# Varying a minibinder against precorrin-2 dehydrogenase

The target was precorrin-2 dehydrogenase from Eubacteriales, possibly a single domain of it: MAYFPLFVDLEGRQVLVVGGGKIAVRRVRTLLEFGCQITVVSPEVCEELREKVLWKKKRYDETDLESPGNVGEASRFIFVLAAAAPEVNEKIVCDCRKKKIPVNNASNRDQCDFYFPGIAKDGDTVVGITSGGGDHRLAAKISAAVRQILRTISV

The starting design was an 87-residue minibinder: MSFEELAEELLEELKEDLEQIRKENPGVSKEELEKLLLQKKEMYMDMLDYFFEAPEKFNISEEEYEEHLKKFAEEAKKEVERVLRQQ

Predicted complex (target, then binder):
């Protein structure tokens, strides 16, 4: 696999997250640092996030792919994170494909249009780390080392 | 490689590193040794954080993934305590 690192400006963009478990919550916490508007579709989500996201307290259905405002291409979700039960995630992927919306299926790497890197962030400095499908242990060690370096340099 | 196998390998590396820290610091107080051991444990927890960001790479459920993380954390805590008792 050949993962090319791109930086995407999420400021003012809309993101859909389906699911309210720990994987979903962790990804929402990361995304909140980047200025996007996040819609979460799930029956439950931890109290911490309820006032920080647009929470739709329900189970997923296809109409949820329509962003708030639902006007033109500029108002569409830039991507969708499917982080619910595996069978729900597969339906989300199918629905996203019909609408040509980029999707990441948290339960299946073969149903992902993109991947989250390891992220180390200090102010405006962002470092993305990936194994590229190779030595995951080495990539994890590099990620930990980079995070430590950023903590040391930060003033 | 499964996430379980990876976590087990990292745990064994942690155990080796903690023992090495004890051997390299024979004259320090128990409190100072504990600080060094906990710093090393935190580094390994940061390594596991990297994998939590990419659960799709392992094709496992969130519940299964959480089970292995909890097991790692429990074993890491036990090992810090074990090494401290040897000082």
């Amino acid at each position: 696999m050949a993962y090319f690192p791109l930086f995407v400006d999420l400021e003012g963009r809309q993101v859909l997250v389906v699911g309210g478990g720990k994987i979903a919550v962790r990804r929402v916490r990361t995304l909140l640092e980047f200025g996007c508007q996040i819609t979460v579709v799930s029956p439950e989500v931890c109290e911490e996030l309820r006032e920080k996201v647009l929470w739709k307290k329900k189970r997923y259905d296809e109409t949820d792919l329509e962003s708030p405002g639902n006007v033109g291409e500029a108002s569409r979700f830039i991507f969708v994170l499917a982080a619910a039960a595996p069978e729900v995630n597969e339906k989300i992927v199918c629905d996203c494909r019909k609408k040509k919306i980029p999707v990441n299926n948290a339960s299946n790497r073969d149903q992902c249009d993109f991947y989250f890197p390891g992220i180390a962030k200090d102010g405006d400095t962002v470092v993305g780390i990936t194994s590229g499908g190779g030595d995951h242990r080495l990539a994890a060690k590099i990620s930990a080392a980079v995070r430590q370096i950023l903590r040391t340099i930060s003033v | 490689m499964s996430f379980e196998e990876l976590a087990e390998e990292l745990l064994e590396e942690l155990k080796e590193d903690l023992e090495q820290i004890r051997k390299e610091n024979p004259g320090v107080s128990k409190e100072e040794l504990e600080k060094l051991l906990l710093q090393k444990k935190e580094m390994y927890m940061d390594m596991l954080d990297y994998f939590f960001e990419a659960p799709e790479k392992f094709n496992i459920s969130e519940e299964e993934y959480e089970e292995h993380l909890k097991k790692f954390a429990e074993e890491a805590k036990k090992e810090v305590e074990r090494v401290l008792r040897q000082q």

The site on the target included a helix carrying Lys22, Arg26 and Arg27, a strand around Gly118, and a helix where the small Ala139, Ala140, Ala144 and Ala145 lay among Arg137, Lys141, Arg147 and Arg151. The binder met it mainly with helix 2 and the following loop, with further contacts from helices 1 and 3.

All structures and outcomes here were computed from predictions of the interface, not measured. Each trial was made from, and compared with, the working design, the best variant up to that point.

## Helix 2 and its neighbours

Trial 1 combined p.Glu9Arg and p.Leu10Gly in helix 1 with p.Asp49Ser and p.Phe51Trp in helix 2, and the modelled interaction got weaker. The variant could not be placed reliably on the target. Previously, Glu9 had formed a salt bridge with target Arg137, and Asp49 with target Arg26 and Arg147. Losing those acids may have hurt, as may putting a flexible glycine in a helix, but the effects could not be separated.

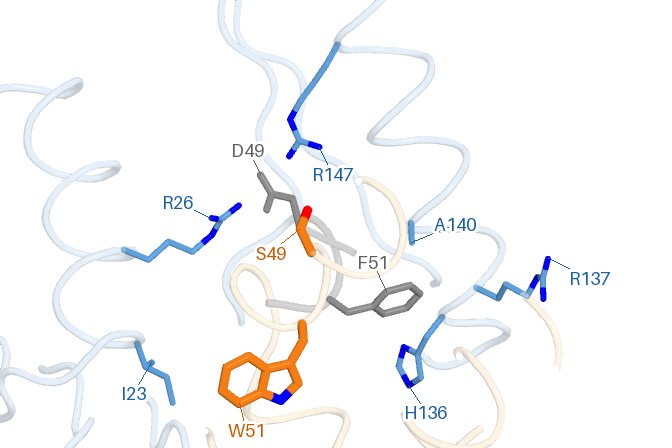
The edits p.Phe51Trp and p.Asp49Ser, with old side chains in gray, new ones in orange, and target residues including Arg26, His136 and Arg147 in blue. In every panel, a dashed line is a polar contact in that particular model; the description keeps to bonds found in a majority of the models.

Trial 2 made one edit in helix 2, p.Met43Phe, and the modelled interaction became much stronger. Methionine had only grazed target Ala144, whereas phenylalanine packed against both Ala144 and Ala145. Alanines leave a shallow, nonpolar patch on a helix, which a broad ring probably covered better than a thin, flexible chain. Binder Tyr65 also gained contact with target Lys22 and Ile23. Phe43 entered the working design.

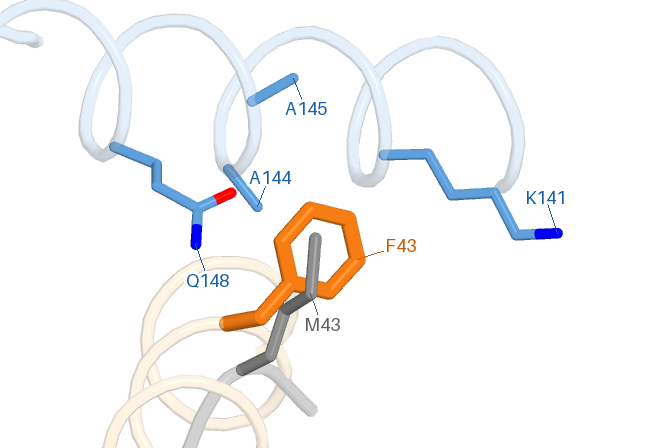
The edit p.Met43Phe beside target Lys141, Ala144, Ala145 and Gln148.

In trial 3, p.Asp46Ser and p.Tyr50Ile together greatly weakened the modelled interaction. Asp46 had paired with target Arg147 and Arg151, while serine merely brushed Ala144. Tyr50 had reached across target Gly118, Ile129, Thr130 and Ser143 and hydrogen-bonded to the Ser131 backbone; isoleucine kept only the contacts with Ala139 and Ala140. Both substitutes were shorter, and either could have accounted for the decline.

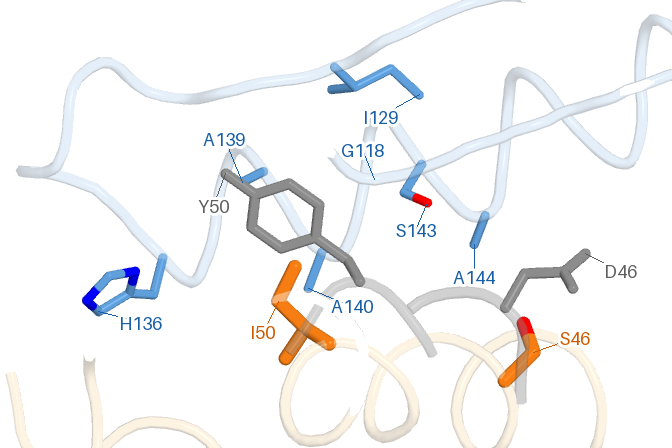
The edits p.Tyr50Ile and p.Asp46Ser, with target residues including Gly118, Ala139, Ala140 and Ala144.

## Around target Lys22 and Arg137

Trial 4 reversed a charge in helix 3 with p.Glu66Lys, leaving the modelled interaction much weaker. Glu66 had rested against target Lys22, but the lysine found no steady partner. The binder shifted, and its Asp46 and Asp49 lost their salt bridges to target Arg147. Repulsion from this positively charged edge of the site was a plausible cause.

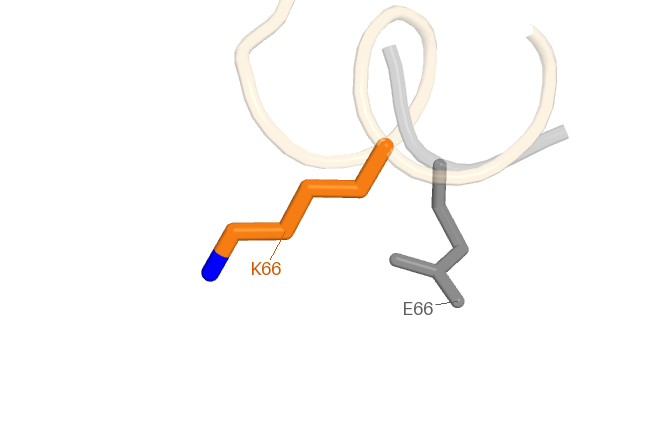
The edit p.Glu66Lys, with the old binder laid onto the new pose and no target residue near enough to draw.

With p.Phe52Glu in helix 2, trial 5 gave a far weaker modelled interaction. Phe52 had packed against target Arg26 and hydrogen-bonded to it through the binder's backbone. Glutamate formed salt bridges with target Lys22 and Arg26, but the backbone bond disappeared, as did the bond from binder Glu56 to target Asn104. The ring may have helped position the nearby loop, a role that matching charges could not fill.

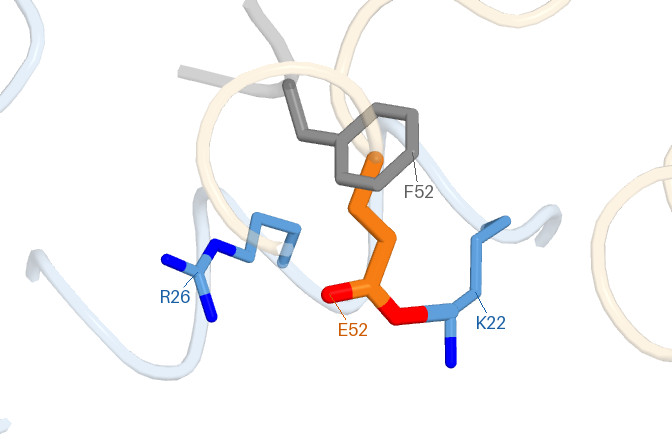
The edit p.Phe52Glu next to target Lys22 and Arg26.

Trial 6 introduced p.Leu10Arg in helix 1. The modelled interaction weakened sharply, and no dependable pose emerged. Leu10 had hardly touched target Arg137, so lost contact explained little. Arginine might have repelled that residue or disturbed the binder's own packing, and the latter would also fit the glycine in trial 1.

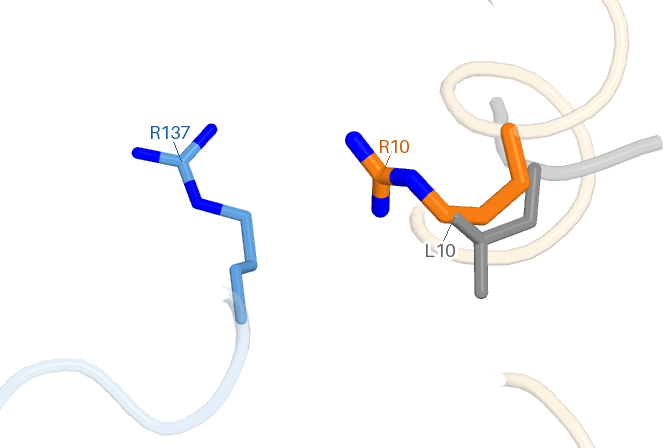
The edit p.Leu10Arg with target Arg137.

## The loop and the helices beside it

Trial 7 placed p.Glu56Phe in the loop, which made the modelled interaction much weaker. Glu56 had formed a salt bridge with target Arg27 and a hydrogen bond with Asn104. Phenylalanine lay along target Ala106 through Arg109 but could make neither bond, and binder Asp46 and Asp49 lost their bridges to target Arg147. Nonpolar contact seemed a poor substitute for an acid here.

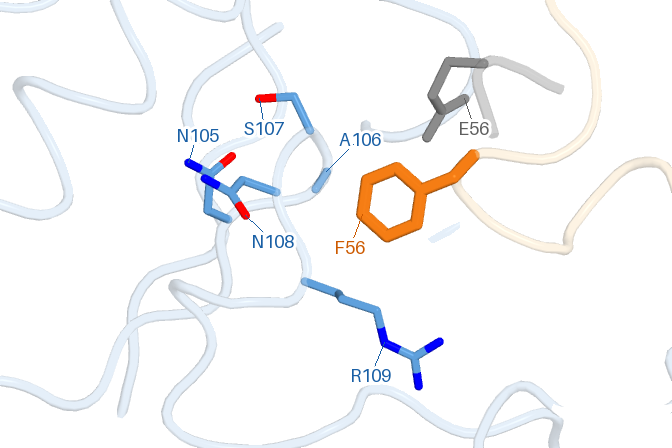
The edit p.Glu56Phe by target Asn105 through Arg109, with the old binder laid onto the new pose.

Trial 8 brought together p.Glu42Gln, p.Phe51Trp, p.Pro55Asp and p.Glu56Asp, and the modelled interaction grew stronger. In helix 2, Gln42 still touched target Arg151 without the former salt bridge, and Trp51 added a hydrogen bond to the backbone of target His136.

In the loop, Pro55 had rested on target Ile23. Asp55 instead took over the bonds to target Arg27 and Asn104 and also bonded to the Phe116 backbone, while Asp56 turned to target Arg109, Ser131 and His136. A second acid plausibly suited this polar, basic region, though no edit was isolated. All four were carried forward.

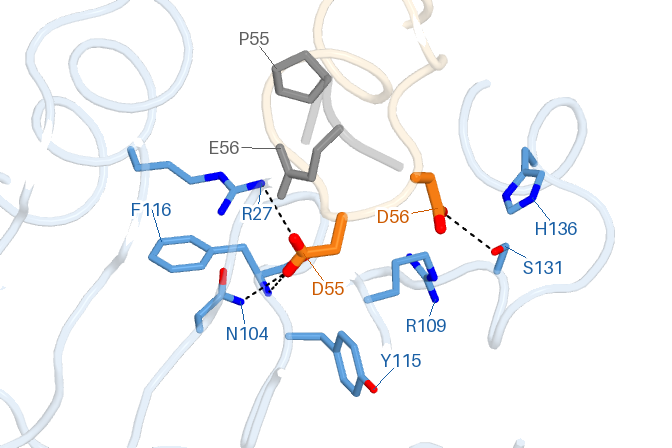
The edits p.Glu56Asp and p.Pro55Asp among target residues including Arg27, Asn104, Arg109 and His136, with the old binder laid onto the new pose.

Trial 9 paired the reversion p.Trp51Phe with p.Glu62Gln in helix 3, and the result was a stronger modelled interaction. Phe51 gave up the tryptophan's hydrogen bond but still packed against target His136, Arg137 and Ala140. Glu62 had bonded to the backbone of target Lys22 and Ile23, whereas Gln62 lay against Arg29. The pose shifted, and binder Tyr50 traded its hydrogen bond to target Ser131 for one to His136. The gain may have come from this overall repositioning, and both edits joined the working design.

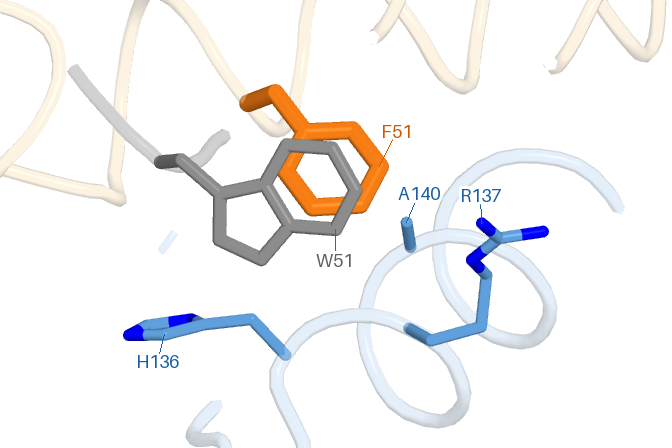
The edit p.Trp51Phe against target His136, Arg137 and Ala140.

In trial 10, p.Ala54Asn at the end of helix 2 left the modelled interaction essentially unchanged. Alanine had only skimmed target Gly118 and His136, and asparagine added similarly faint contact with Arg27 and Pro117. Neither appeared to grip the target, and the working design kept Ala54.

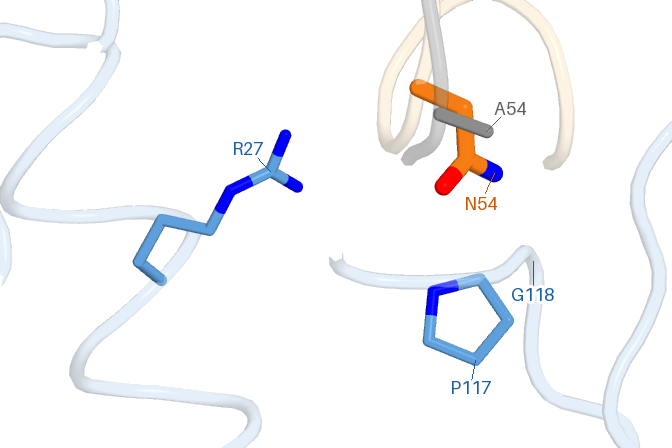
The edit p.Ala54Asn near target Arg27, Pro117 and Gly118.

Trial 11 combined p.Met47Glu, p.Ala54Asn, p.Asp56Tyr and p.Ser61Asp. The modelled interaction was far weaker, with no trustworthy placement of the binder. In the working design, Met47 covered target Ala140 and Lys141, Asp56 now paired with target Arg26 and Arg27, and Ser61 touched target Lys22. Asn54 had been harmless alone, so burying a charge at position 47 or removing the acid at 56 seemed likelier causes.

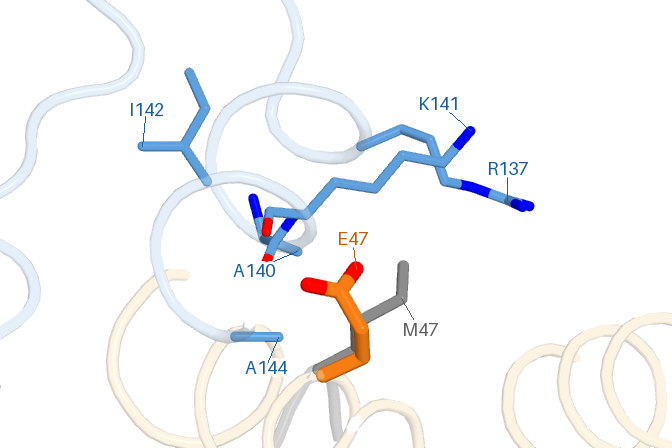
The edit p.Met47Glu with target residues including Ala140, Lys141 and Ala144, the variant laid onto the earlier design's pose.

## Along the target helix bearing Arg147

Trial 12 tested p.Asp49Leu in helix 2, and the modelled interaction held about level. Leucine lost the aspartate's salt bridge to target Arg147 but still packed against that residue. Arginine has a nonpolar stem, so packing may have made up for the missing charge. Asp49 stayed.

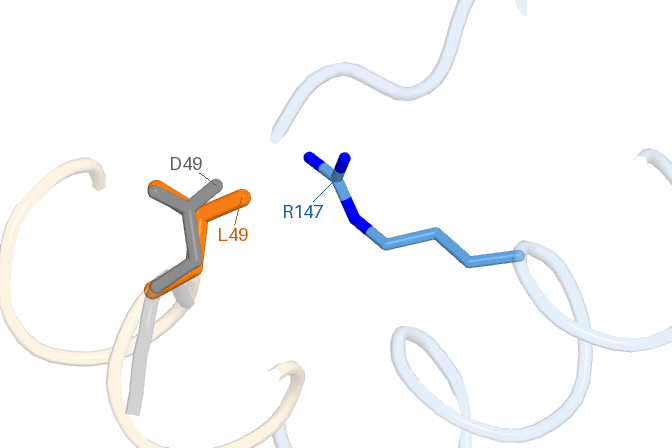
The edit p.Asp49Leu beside target Arg147.

At the same position, p.Asp49Lys in trial 13 weakened the modelled interaction. Lysine also lay against target Arg147 but brought a positive charge close to it, and binder Tyr50 lost its hold on target His136. Since neutral leucine had been tolerated, repulsion was a better explanation than the missing salt bridge alone.

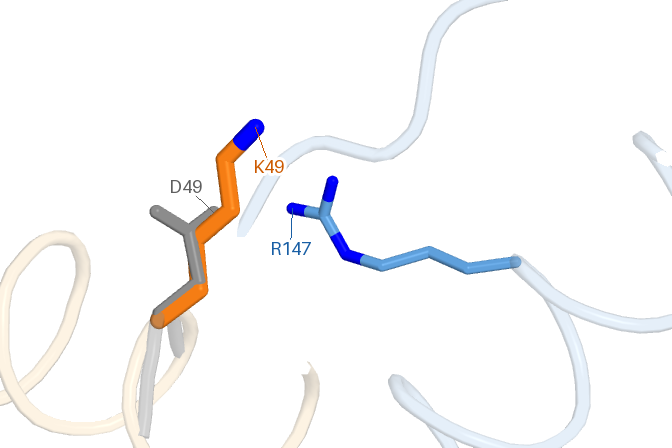
The edit p.Asp49Lys beside target Arg147.

Trial 14 made the edits p.Phe43Asp, p.Met47Phe, p.Glu53Asp and p.Asp56Tyr, and the modelled interaction became much weaker. The new pose was too uncertain to interpret. Phe43 and Met47 had covered the target's alanine patch, while Glu53 had reached both the backbone of target Ile119 and the charge of Arg147. A charge on that patch, crowding at 47, a shorter reach at 53 or the loss of Asp56's salt bridges could each have contributed.

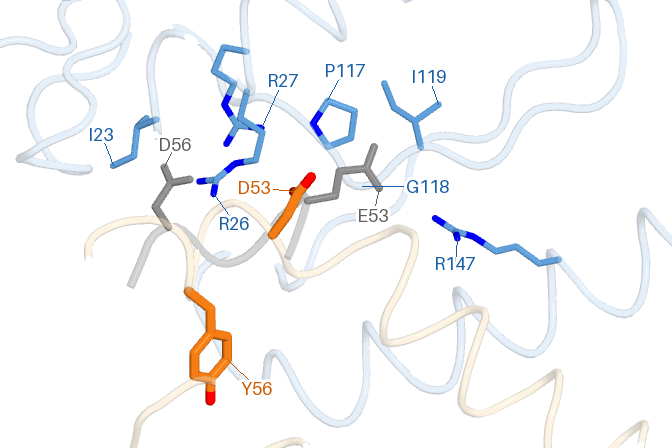
The edits p.Glu53Asp and p.Asp56Tyr with target residues including Arg26, Arg27, Ile119 and Arg147, the variant laid onto the earlier design's pose.

For trial 15, p.Leu6Tyr in helix 1 produced a weaker modelled interaction. Both side chains made only glancing contact with target Arg137, so the local contacts did not explain it. Binder Tyr50 lost its packing and hydrogen bond with target His136, suggesting an indirect effect.

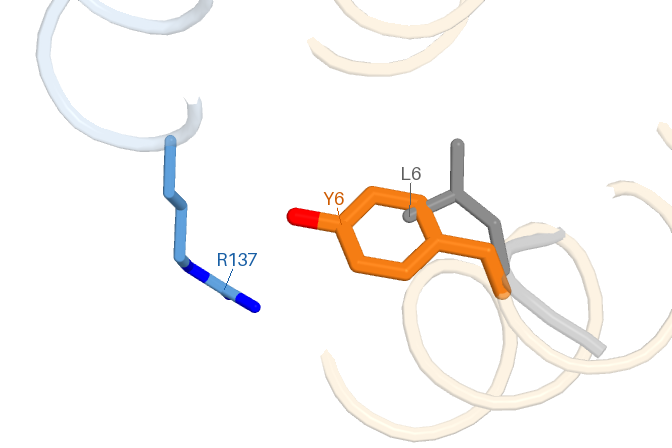
The edit p.Leu6Tyr near target Arg137.

Trial 16 joined p.Glu9Tyr with p.Asp49Arg, and the modelled interaction weakened greatly. Tyr9 scarcely reached target Arg137, with which Glu9 had formed a salt bridge. Arg49 put like charge beside target Arg147, and binder Tyr50 again parted from target His136. This echoed the lysine in trial 13, although each edit's share remained unknown.

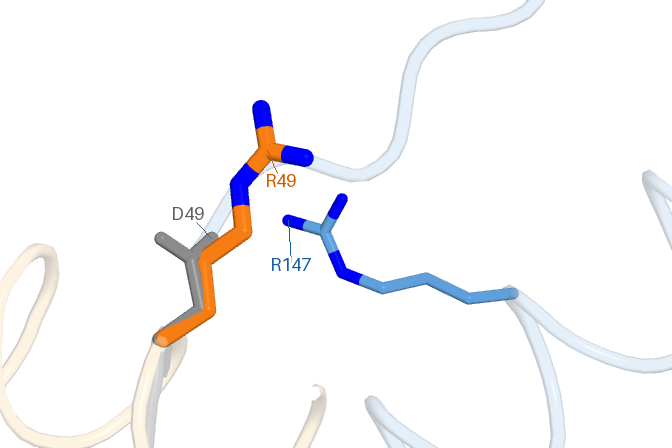
The edit p.Asp49Arg beside target Arg147.

In trial 17, p.Phe43Trp made little difference to the modelled interaction. Tryptophan packed against target Lys141 and Ala144, as phenylalanine had, but no longer against Ala145. The larger ring apparently offered no extra useful coverage, and Phe43 stayed.

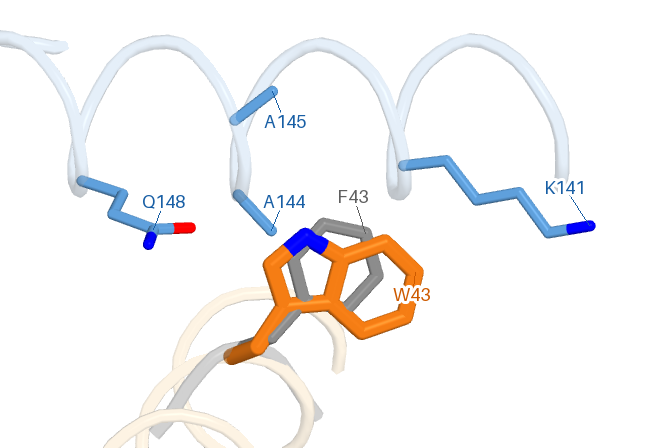
The edit p.Phe43Trp beside target Lys141, Ala144, Ala145 and Gln148.

## The whole interface

The best design was the one from trial 9, with a modelled interaction much stronger than the start's. It carried p.Glu42Gln, p.Met43Phe, p.Pro55Asp, p.Glu56Asp and p.Glu62Gln.

Its sequence was: MSFEELAEELLEELKEDLEQIRKENPGVSKEELEKLLLQKKQFYMDMLDYFFEADDKFNISQEEYEEHLKKFAEEAKKEVERVLRQQ

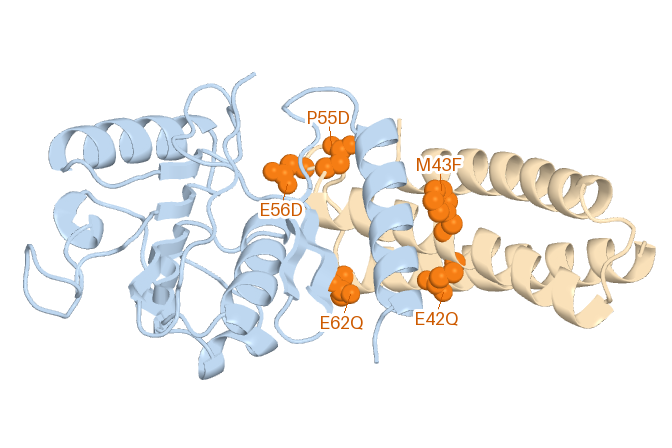
The whole final complex, with the target in pale blue, the binder in pale orange and side chains that differ from the start as orange spheres.

The predictions favored a nonpolar centre on binder helix 2, laid over the target's alanines. The clearest gain came from an aromatic ring at position 43, where phenylalanine and tryptophan served about equally. Met47, Tyr50 and Phe51 completed that surface, and against target Arg26, Phe52 was much preferred to an acid.

Around that centre, the predictions favored acids facing the target's arginines, at binder positions 9, 46, 53 and 56, though most of that evidence came from combined edits. Position 49 accepted aspartate or leucine. The changes to avoid were positive charge at 10, 49 or 66, an aromatic ring at 56, tyrosine at 6, and shortening Asp46 and Tyr50 together.